# Designing an antibody Fv against probable clathrin heavy chain 1

The target is probable clathrin heavy chain 1, possibly a single domain of it.

Target sequence: MHVQEGATDAATHNALAKIYIDANNNPERFLKENPYYDSRVVGKYCEKRDPHFAFLAYERGQCDAELVNVSAALCNSSVCIFRLVQEFFLVH

Starting Fv, with each chain numbered sequentially: VH: QVQLVESGGGVVQPGRSLRLSCAASGFIIKVRNMHWVRQAPGKGLEWVAVMIILTDIADYVDSVKGRFTISRDNSKNTLYLQMNRLRAEDTAVYYCARLVYPLGYYPGSGYLPAIDVWGQGTTVTVSS VL: DIQMTQSPSSLSASVGDRVTITCRASQGISNYLGWYQQKPGKAPKRLIYAASNLASGVPSRFSGSGSGTEFTLTISSVQPEDFVTYYCLQLYSLRLTFGGGTKVEIK

Predicted complex (target, then binder):
Amino acid sequence: MHVQEGATDAATHNALAKIYIDANNNPERFLKENPYYDSRVVGKYCEKRDPHFAFLAYERGQCDAELVNVSAALCNSSVCIFRLVQEFFLVH
Amino acid sequence: QVQLVESGGGVVQPGRSLRLSCAASGFIIKVRNMHWVRQAPGKGLEWVAVMIILTDIADYVDSVKGRFTISRDNSKNTLYLQMNRLRAEDTAVYYCARLVYPLGYYPGSGYLPAIDVWGQGTTVTVSS
Amino acid sequence: DIQMTQSPSSLSASVGDRVTITCRASQGISNYLGWYQQKPGKAPKRLIYAASNLASGVPSRFSGSGSGTEFTLTISSVQPEDFVTYYCLQLYSLRLTFGGGTKVEIK
Repeated sequence: MHVQEGATDAATHNALAKIYIDANNNPERFLKENPYYDSRVVGKYCEKRDPHFAFLAYERGQCDAELVNVSAALCNSSVCIFRLVQEFFLVH
Repeated sequence: QVQLVESGGGVVQPGRSLRLSCAASGFIIKVRNMHWVRQAPGKGLEWVAVMIILTDIADYVDSVKGRFTISRDNSKNTLYLQMNRLRAEDTAVYYCARLVYPLGYYPGSGYLPAIDVWGQGTTVTVSS
Repeated sequence: DIQMTQSPSSLSASVGDRVTITCRASQGISNYLGWYQQKPGKAPKRLIYAASNLASGVPSRFSGSGSGTEFTLTISSVQPEDFVTYYCLQLYSLRLTFGGGTKVEIK
């Protein structure tokens, strides 16, 4: 294990995620591609800012109960949810 | 830990009905795209149906439309395939399968779809 | 629907041989292609996702390449346990389609 694996610890990457989210600096890409952040911590942070990003964080971390709750808050129809899934996961 | 277990297969005459079950454990079935896939004896894999994540939206292979219905009972964490007006060509092993979006190994890959878990299969034989 | 043409339908090989299996899609599917292994009487097992990503626990002798319409699974040095059937799968559409399969047989 390297000292730079402090650069792989959840606390560091949670802080980085919040910076990308607050700056609106392509947080969607970060949330999809970074394997080190804590999905529940970052997902919770996103809920008050943009619940679409919460959806991404919770899906990445397989936070199933949180994903159910956030999806219900974002959409009240199956068509709306289907479009959400298509947009974020590029499903055709 | 993640597991899919199919049941409900059997031997039936043409024109009859069967309902297959797929019990899921280790995850919440509602938050995944769930599929049925079948394989006729000595033949390849054929997709049958999908139930879309978080929705009641379904789609089917053309040969089963109007005869088969995919459904989900979230309280039992179970996927179903209702098969009506069965034909000899429906004879197959039926698998349920989970679609997920794993991360790629390379930066910029994003979420990439894959079937990661299959059940063991349940056999349906339709013969006179 | 997207058609997947897999070739060859069968091949013979000796232990240690390099094996190449190809799939062609009837339209562009980006890299949304998986490779699956199936032993007789068993469910399929994921080998490769997104054309080139090795699934966890899969030996490094397996590799995948391609994008768009042409895809290849390579086994660099076939082992006794590899003489089974392989399928490609497109996941560009939720209306999934499989290639016809390739049975790899011992020579």

All structures and outcomes here are a model's predictions, and none has been verified by measurement.

## The light-chain CDR3 contact

Is changing light-chain leucine 94 to serine predicted to hold the target more firmly than the starting sequence does?

Result: No, about as firmly. Leu94 packs against target Val91, whereas the small, polar serine makes no steady contact. This hydrophobic contact seems to contribute little, and the starting sequence remains the parent sequence.

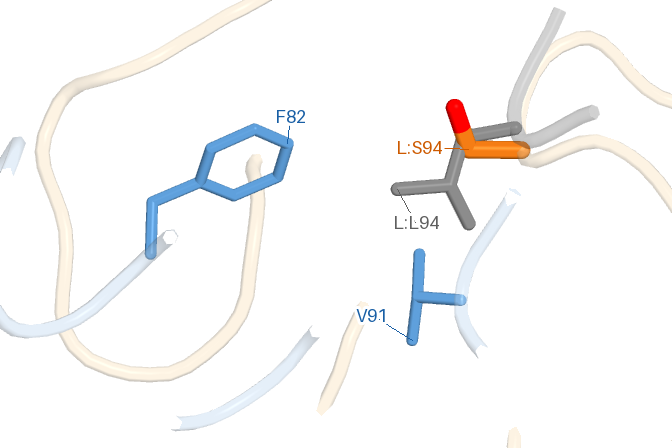
Light-chain leucine 94 to serine near target Phe82 and Val91, with the old side chain gray, the new one orange and target residues blue. Dashes in these pictures mark polar contacts in a single prediction; the text goes by what most predictions agree on, which may be fewer bonds.

## The heavy-chain CDR2 loop

How would you categorise heavy-chain threonine 55 to glutamate: predicted to enhance affinity, reduce it or leave it alone?

Result: Affinity-reducing, in the model. Thr55 rests against target Ser78 and Ile81. The glutamate design cannot be placed reliably, so its contacts are unknown, but a long, charged side chain may suit this spot poorly. The change is dropped.

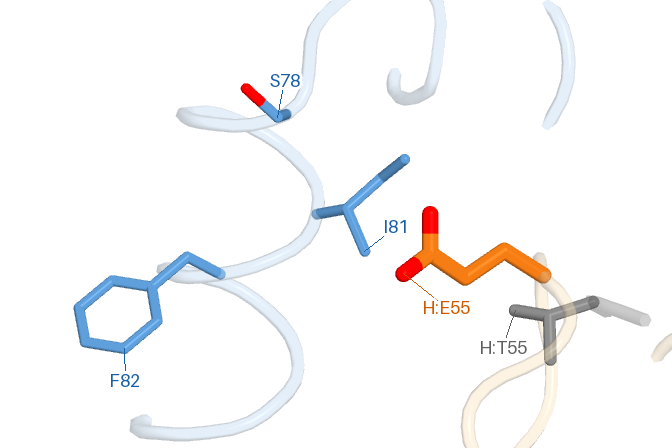
Heavy-chain threonine 55 to glutamate, with target Ser78, Ile81 and Phe82.

What is the predicted verdict on heavy-chain threonine 55 to glycine?

Result: Strongly detrimental. Again the binding geometry is uncertain. Glycine has no side chain to offer target Ser78 and Ile81, and it may loosen the loop. Both replacements suggest a preference for something compact and branched, so threonine stays.

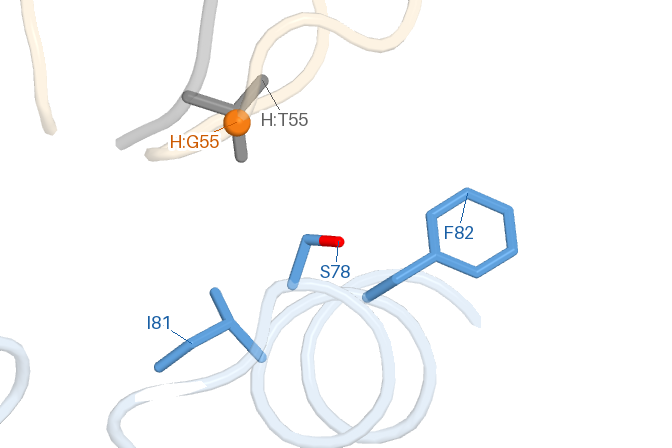
Heavy-chain threonine 55 to glycine, with target Ser78, Ile81 and Phe82.

Does heavy-chain isoleucine 57 to histidine compromise predicted recognition of the target?

Result: No, recognition is essentially unaffected. Ile57 touches target Ser78 and Phe82, while histidine keeps only Phe82. Target Ser78 also loses its packing with heavy-chain Thr55 and its hydrogen bond to the backbone of heavy-chain Asp56. The imidazole ring may be an adequate partner for Phe82, but it brings no gain and is not adopted.

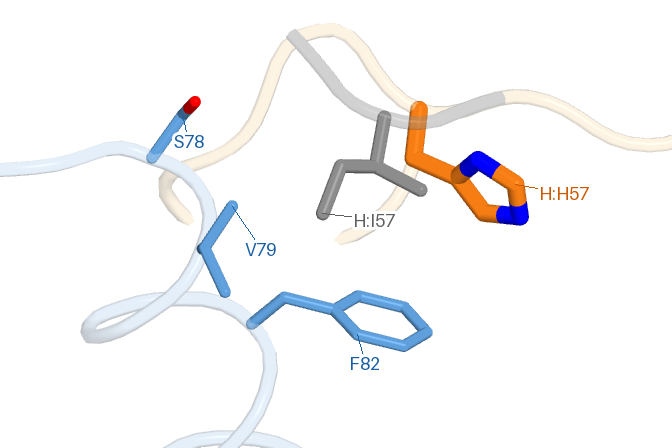
Heavy-chain isoleucine 57 to histidine, with target Ser78, Val79 and Phe82.

Would heavy-chain isoleucine 53 to arginine give a firmer predicted grip than the parent sequence?

Result: Yes, firmer. Ile53 packs against target Val85. Arginine instead lies against target Phe55 and forms a salt bridge with Glu59, which heavy-chain Tyr111 now touches too.

The binder shifts, giving up contacts from heavy-chain Ile52, Leu54 and Thr55 to target Phe82, Ile81 and Ser78, respectively. The new charge pair plausibly outweighs those losses. This design becomes the parent sequence.

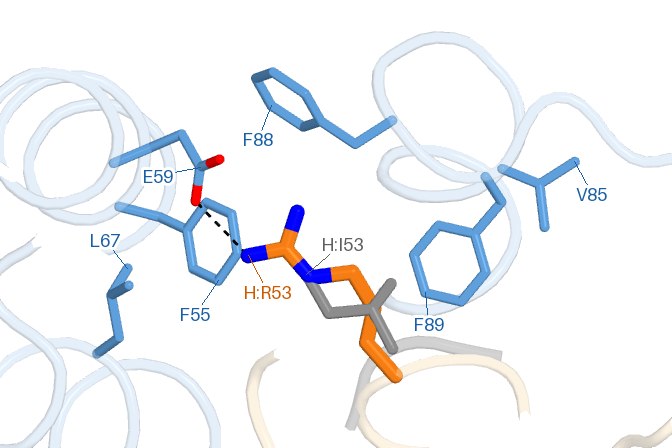
Heavy-chain isoleucine 53 to arginine, with target residues including Phe55, Glu59 and Val85.

## The heavy-chain CDR3 and CDR1 loops

Is heavy-chain tyrosine 101 to tryptophan expected to be affinity-enhancing, affinity-reducing or affinity-neutral?

Result: Sharply affinity-reducing, as modelled. In the shifted arrangement, Tyr101 sits against target Phe88. Tryptophan keeps that contact and adds target His92, while heavy-chain Leu54 gains target Leu84. However, the backbone hydrogen bond between heavy-chain Gly108 and target Glu33 disappears. The larger ring may disturb the loop despite the extra packing, and tyrosine is retained.

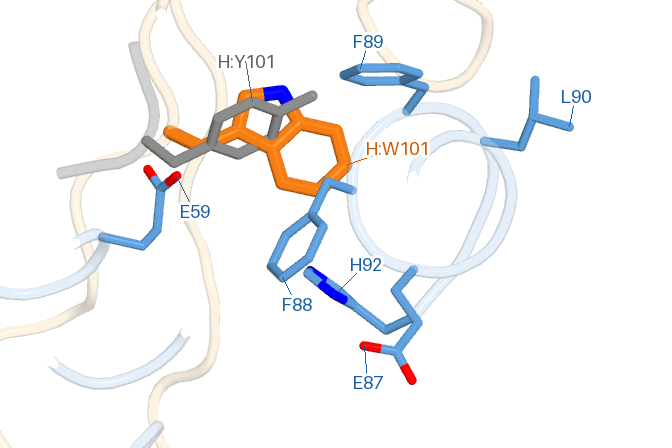
Heavy-chain tyrosine 101 to tryptophan, with target residues including Phe88, Phe89 and His92.

What is the model's verdict on heavy-chain arginine 32 to asparagine?

Result: Highly detrimental. Arg32 forms salt bridges with both target Glu59 and Asp64. The asparagine design has no dependable docked position, but a shorter, neutral side chain cannot supply those charge pairs, which probably explains the loss. Arginine stays.

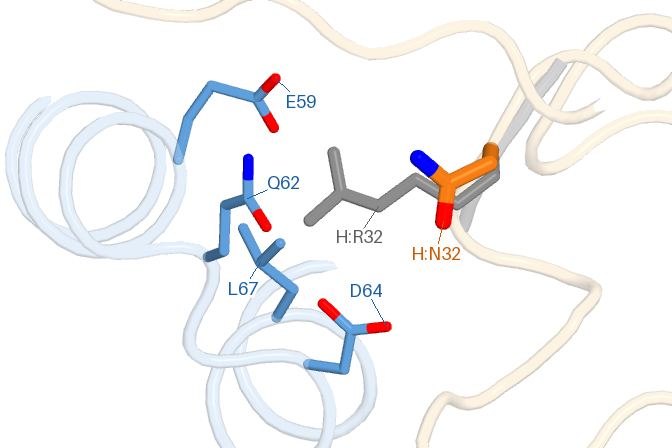
Heavy-chain arginine 32 to asparagine, laid onto the parent sequence's pose, with target Glu59, Gln62, Asp64 and Leu67.

Is recognition expected to suffer on changing heavy-chain leucine 103 to serine?

Result: Yes, predicted recognition is compromised. Leu103 packs against target Pro35 and Arg60, whereas serine only grazes Arg60. The proline ring and the arginine's hydrocarbon stem offer nonpolar surface that serine is probably too small to cover. The change is set aside.

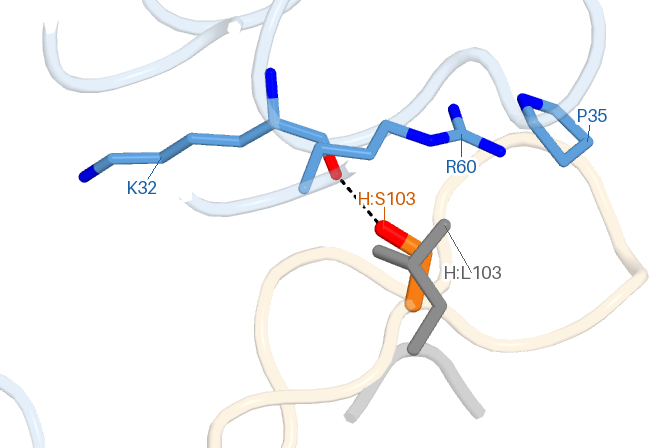
Heavy-chain leucine 103 to serine, with target Lys32, Pro35 and Arg60.

## Where heavy-chain CDR2 and CDR1 meet the target helices

Does heavy-chain isoleucine 52 to phenylalanine leave the target more firmly bound in the model?

Result: No, far less firmly. Ile52 only brushes target Phe89 in this parent sequence, and phenylalanine packs against it fully. That added contact does not explain the decline, though the ring may be too bulky for its surroundings. Isoleucine is kept.

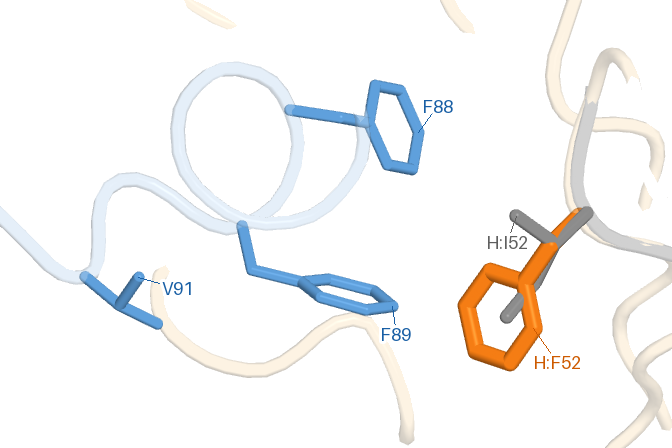
Heavy-chain isoleucine 52 to phenylalanine, with target Phe88, Phe89 and Val91.

How would you classify the predicted effect on affinity of heavy-chain arginine 53 to tyrosine?

Result: Strongly affinity-reducing, by prediction. Arg53 packs against target Phe55 and pairs with Glu59, while the tyrosine design yields no trustworthy arrangement. Like the original isoleucine, tyrosine lacks a positive charge, and its rigid ring may also fit badly. Arginine remains.

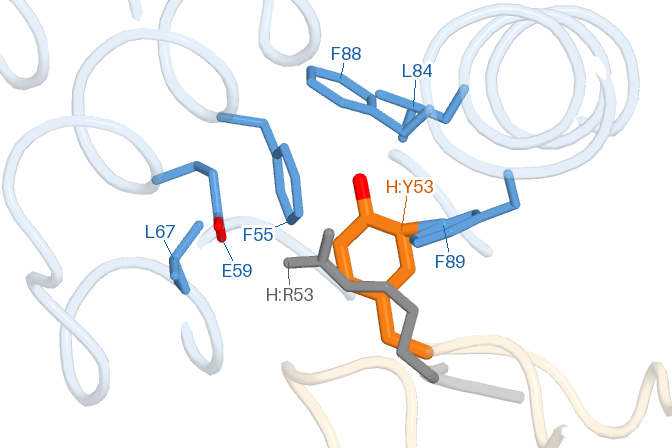
Heavy-chain arginine 53 to tyrosine, with target residues including Phe55, Glu59 and Phe89.

What verdict would you expect on heavy-chain lysine 30 to leucine?

Result: Beneficial, in the model. Lys30 has no lasting target contact, but leucine packs against target Val68, a natural match between two aliphatic side chains.

The binder shifts again, restoring the contacts of heavy-chain Ile52, Leu54 and Thr55 with target Phe82, Ile81 and Ser78. The gain may come from both the new contact and this reseating of CDR2. This design, carrying Leu30 and Arg53, becomes the parent sequence.

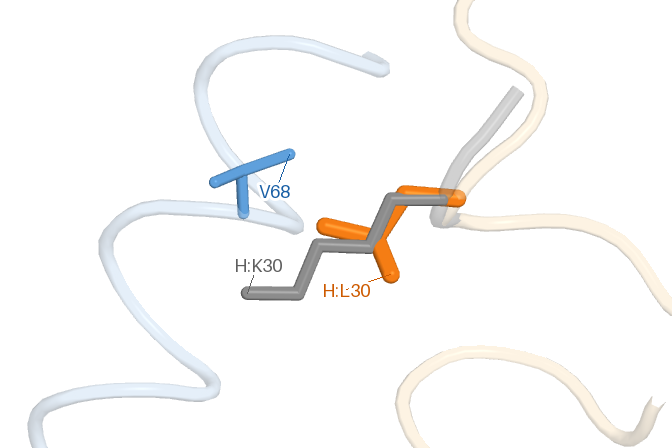
Heavy-chain lysine 30 to leucine, with target Val68.

In this new parent sequence, does heavy-chain isoleucine 52 to phenylalanine compromise predicted recognition?

Result: Yes, severely. Ile52 now packs against target Phe82, but phenylalanine goes to Phe89 instead. Heavy-chain Arg53 also gains target Phe89, and heavy-chain Tyr101 and Tyr111 make new contacts with target Phe88.

Meanwhile, heavy-chain Leu30, Leu54 and Thr55 lose target Val68, Ile81 and Ser78. Its poor showing in both parent sequences suggests that the ring is too large here, and isoleucine stays.

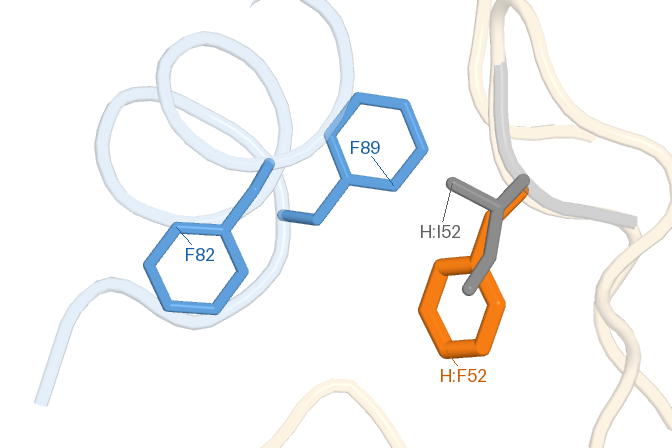
Heavy-chain isoleucine 52 to phenylalanine, with target Phe82 and Phe89.

## The heavy-chain CDR3 surface

Would you expect heavy-chain tyrosine 101 to methionine to bind the target more firmly than the parent sequence?

Result: No, predicted binding is much weaker. Tyr101 now lies against target Phe89, which methionine scarcely reaches. Heavy-chain Arg32 loses its salt bridge with target Glu59, and heavy-chain Tyr111 loses its packing against target Lys32 and its hydrogen bond to the Leu56 backbone. The tyrosine ring may brace its neighbours in a way a flexible chain cannot. The change is discarded.

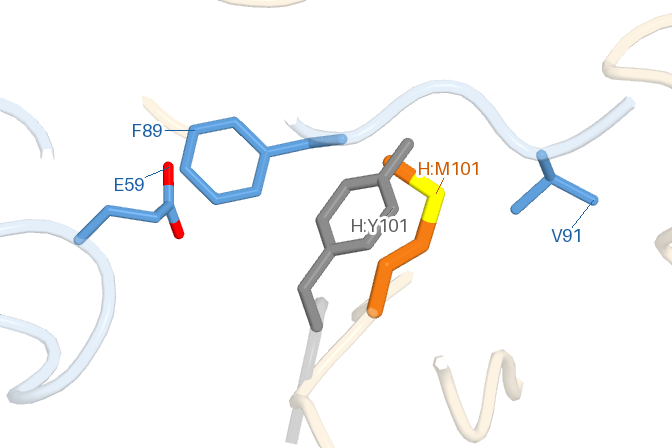
Heavy-chain tyrosine 101 to methionine, with target Glu59, Phe89 and Val91.

Should heavy-chain tyrosine 111 to phenylalanine be predicted to enhance affinity, reduce it or be neutral?

Result: Affinity-enhancing, as computed. Both rings pack against target Lys32, Glu59, Arg60 and Phe89. Removing the hydroxyl eliminates hydrogen bonds to the target backbone at Leu56 and Arg60, so the contacts alone do not account for the gain. Possibly those bonds do not repay the cost of taking the hydroxyl out of water. Phe111 joins Leu30 and Arg53 in the parent sequence.

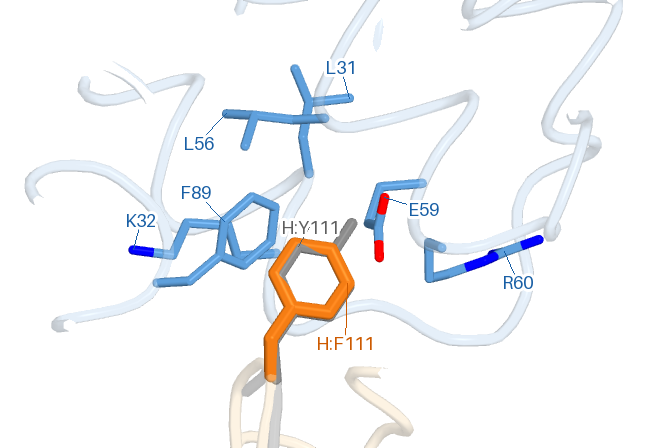
Heavy-chain tyrosine 111 to phenylalanine, with target residues including Lys32, Leu56, Glu59, Arg60 and Phe89.

What is the computed verdict on heavy-chain glycine 110 to glutamate?

Result: Very detrimental. Gly110 lightly touches target Lys32 and Glu33, and glutamate merely skims Lys32 without forming a salt bridge. Heavy-chain Arg53 trades target Val85 for Phe89, while heavy-chain Ile52 and Leu54 lose target Phe82 and Ile81. The loop may need glycine's backbone freedom, or target Glu33 may repel the new charge. Glycine is retained.

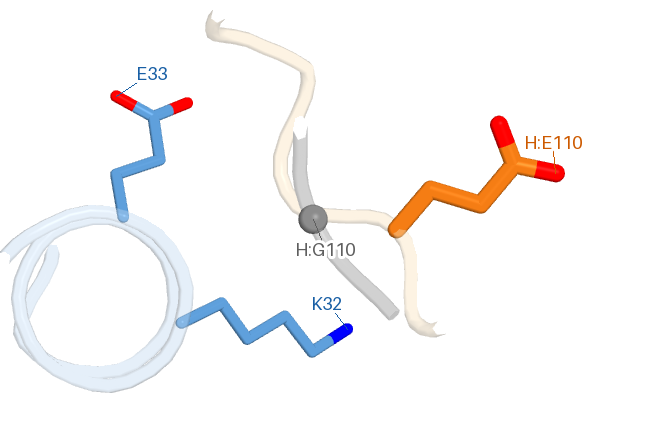
Heavy-chain glycine 110 to glutamate, with target Lys32 and Glu33.

Does heavy-chain tyrosine 101 to arginine impair recognition in the model?

Result: Yes, predicted recognition is badly compromised. Tyr101 packs against target Phe89 and Val91, whereas arginine makes only glancing contact with target Glu59. The binder shifts, bringing heavy-chain Pro102 and Leu103 to target Glu59, and Leu103 to Phe55 as well.

Heavy-chain Val31 and Ile52 lose target Val68 and Phe82, and the salt bridge from heavy-chain Arg32 to target Glu59 breaks. Taken with tryptophan and methionine, this suggests that the site favors a ring of tyrosine's size and shape. The parent sequence stands.

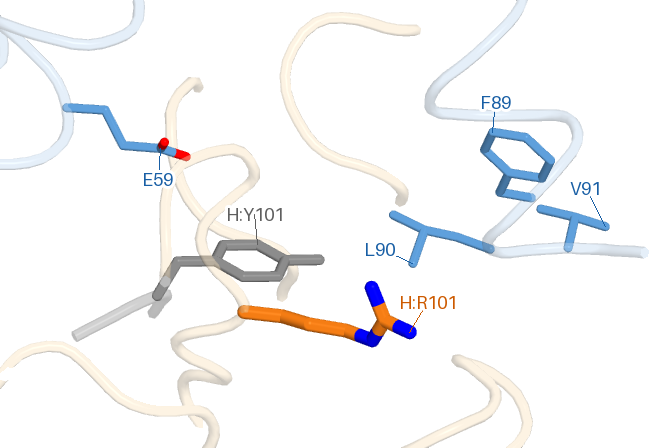
Heavy-chain tyrosine 101 to arginine, with target Glu59, Phe89, Leu90 and Val91.

## The light-chain CDR1 contact

Is the target predicted to be held more firmly after changing light-chain tyrosine 32 to aspartate?

Result: No, far less firmly. Tyr32 packs against target Leu90, but the short, charged aspartate finds no stable partner. Heavy-chain Ile52, Arg53 and Leu54 also lose target Phe82, Val85 and Ile81, suggesting that this light-chain ring helps seat the whole Fv. The change is not kept.

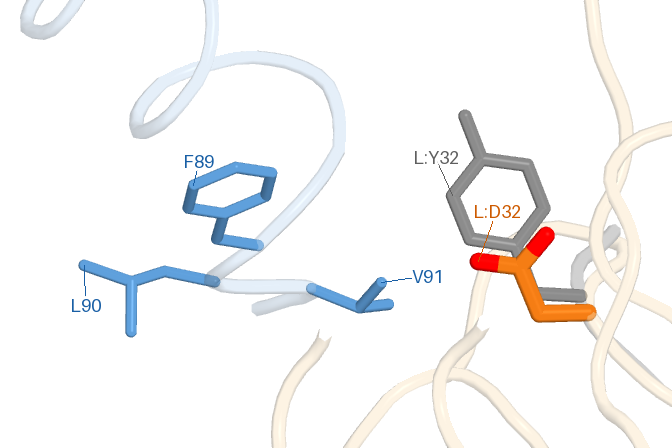
Light-chain tyrosine 32 to aspartate, with target Phe89, Leu90 and Val91.

## The whole interface

The best design carries three heavy-chain changes: lysine 30 to leucine, isoleucine 53 to arginine and tyrosine 111 to phenylalanine. It is predicted to bind far better than the starting sequence, and its interface is modelled with confidence.

Final sequence: VH: QVQLVESGGGVVQPGRSLRLSCAASGFIILVRNMHWVRQAPGKGLEWVAVMIRLTDIADYVDSVKGRFTISRDNSKNTLYLQMNRLRAEDTAVYYCARLVYPLGYYPGSGFLPAIDVWGQGTTVTVSS VL: DIQMTQSPSSLSASVGDRVTITCRASQGISNYLGWYQQKPGKAPKRLIYAASNLASGVPSRFSGSGSGTEFTLTISSVQPEDFVTYYCLQLYSLRLTFGGGTKVEIK

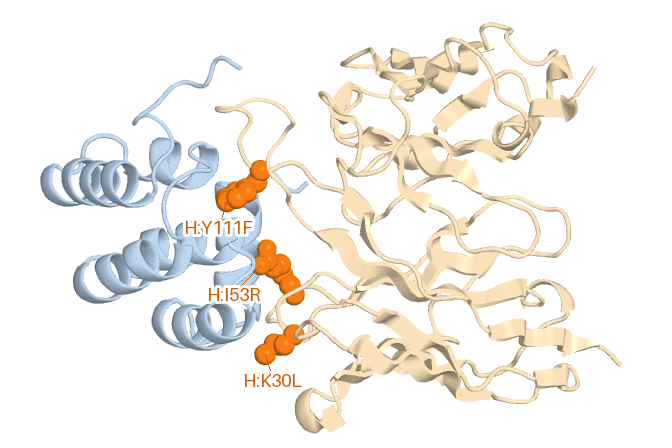
The whole final complex, with the target pale blue, the binder pale orange and the side chains that differ from the start shown as orange spheres.

## What this target wants from a binder

The predictions favor long, positively charged side chains at the target's acidic patch. Heavy-chain Arg32 pairs with target Glu59 and Asp64, and heavy-chain Arg53 also pairs with Glu59.

Around that patch, they favor well-fitted nonpolar packing. Heavy-chain Leu30 covers target Val68, Leu103 covers target Pro35 and Arg60, and the compact Ile52 and Thr55 meet the target helix bearing Ser78, Ile81 and Phe82. Aromatic rings suit three sites: heavy-chain Tyr101 against target Phe89 and Val91, heavy-chain Phe111 among target Lys32, Glu59, Arg60 and Phe89, and light-chain Tyr32 against target Leu90. Heavy-chain position 57 and light-chain position 94 appear more forgiving, though each is tested with just one replacement.

The predictions argue against removing either arginine, placing phenylalanine at heavy-chain position 52, or replacing heavy-chain Tyr101 with a larger ring or a flexible chain. They also disfavor trimming heavy-chain Thr55 or Leu103, and introducing acidic residues at heavy-chain positions 55 and 110 or light-chain position 32. An added contact tends to be favored only when the rest of the interface stays well seated.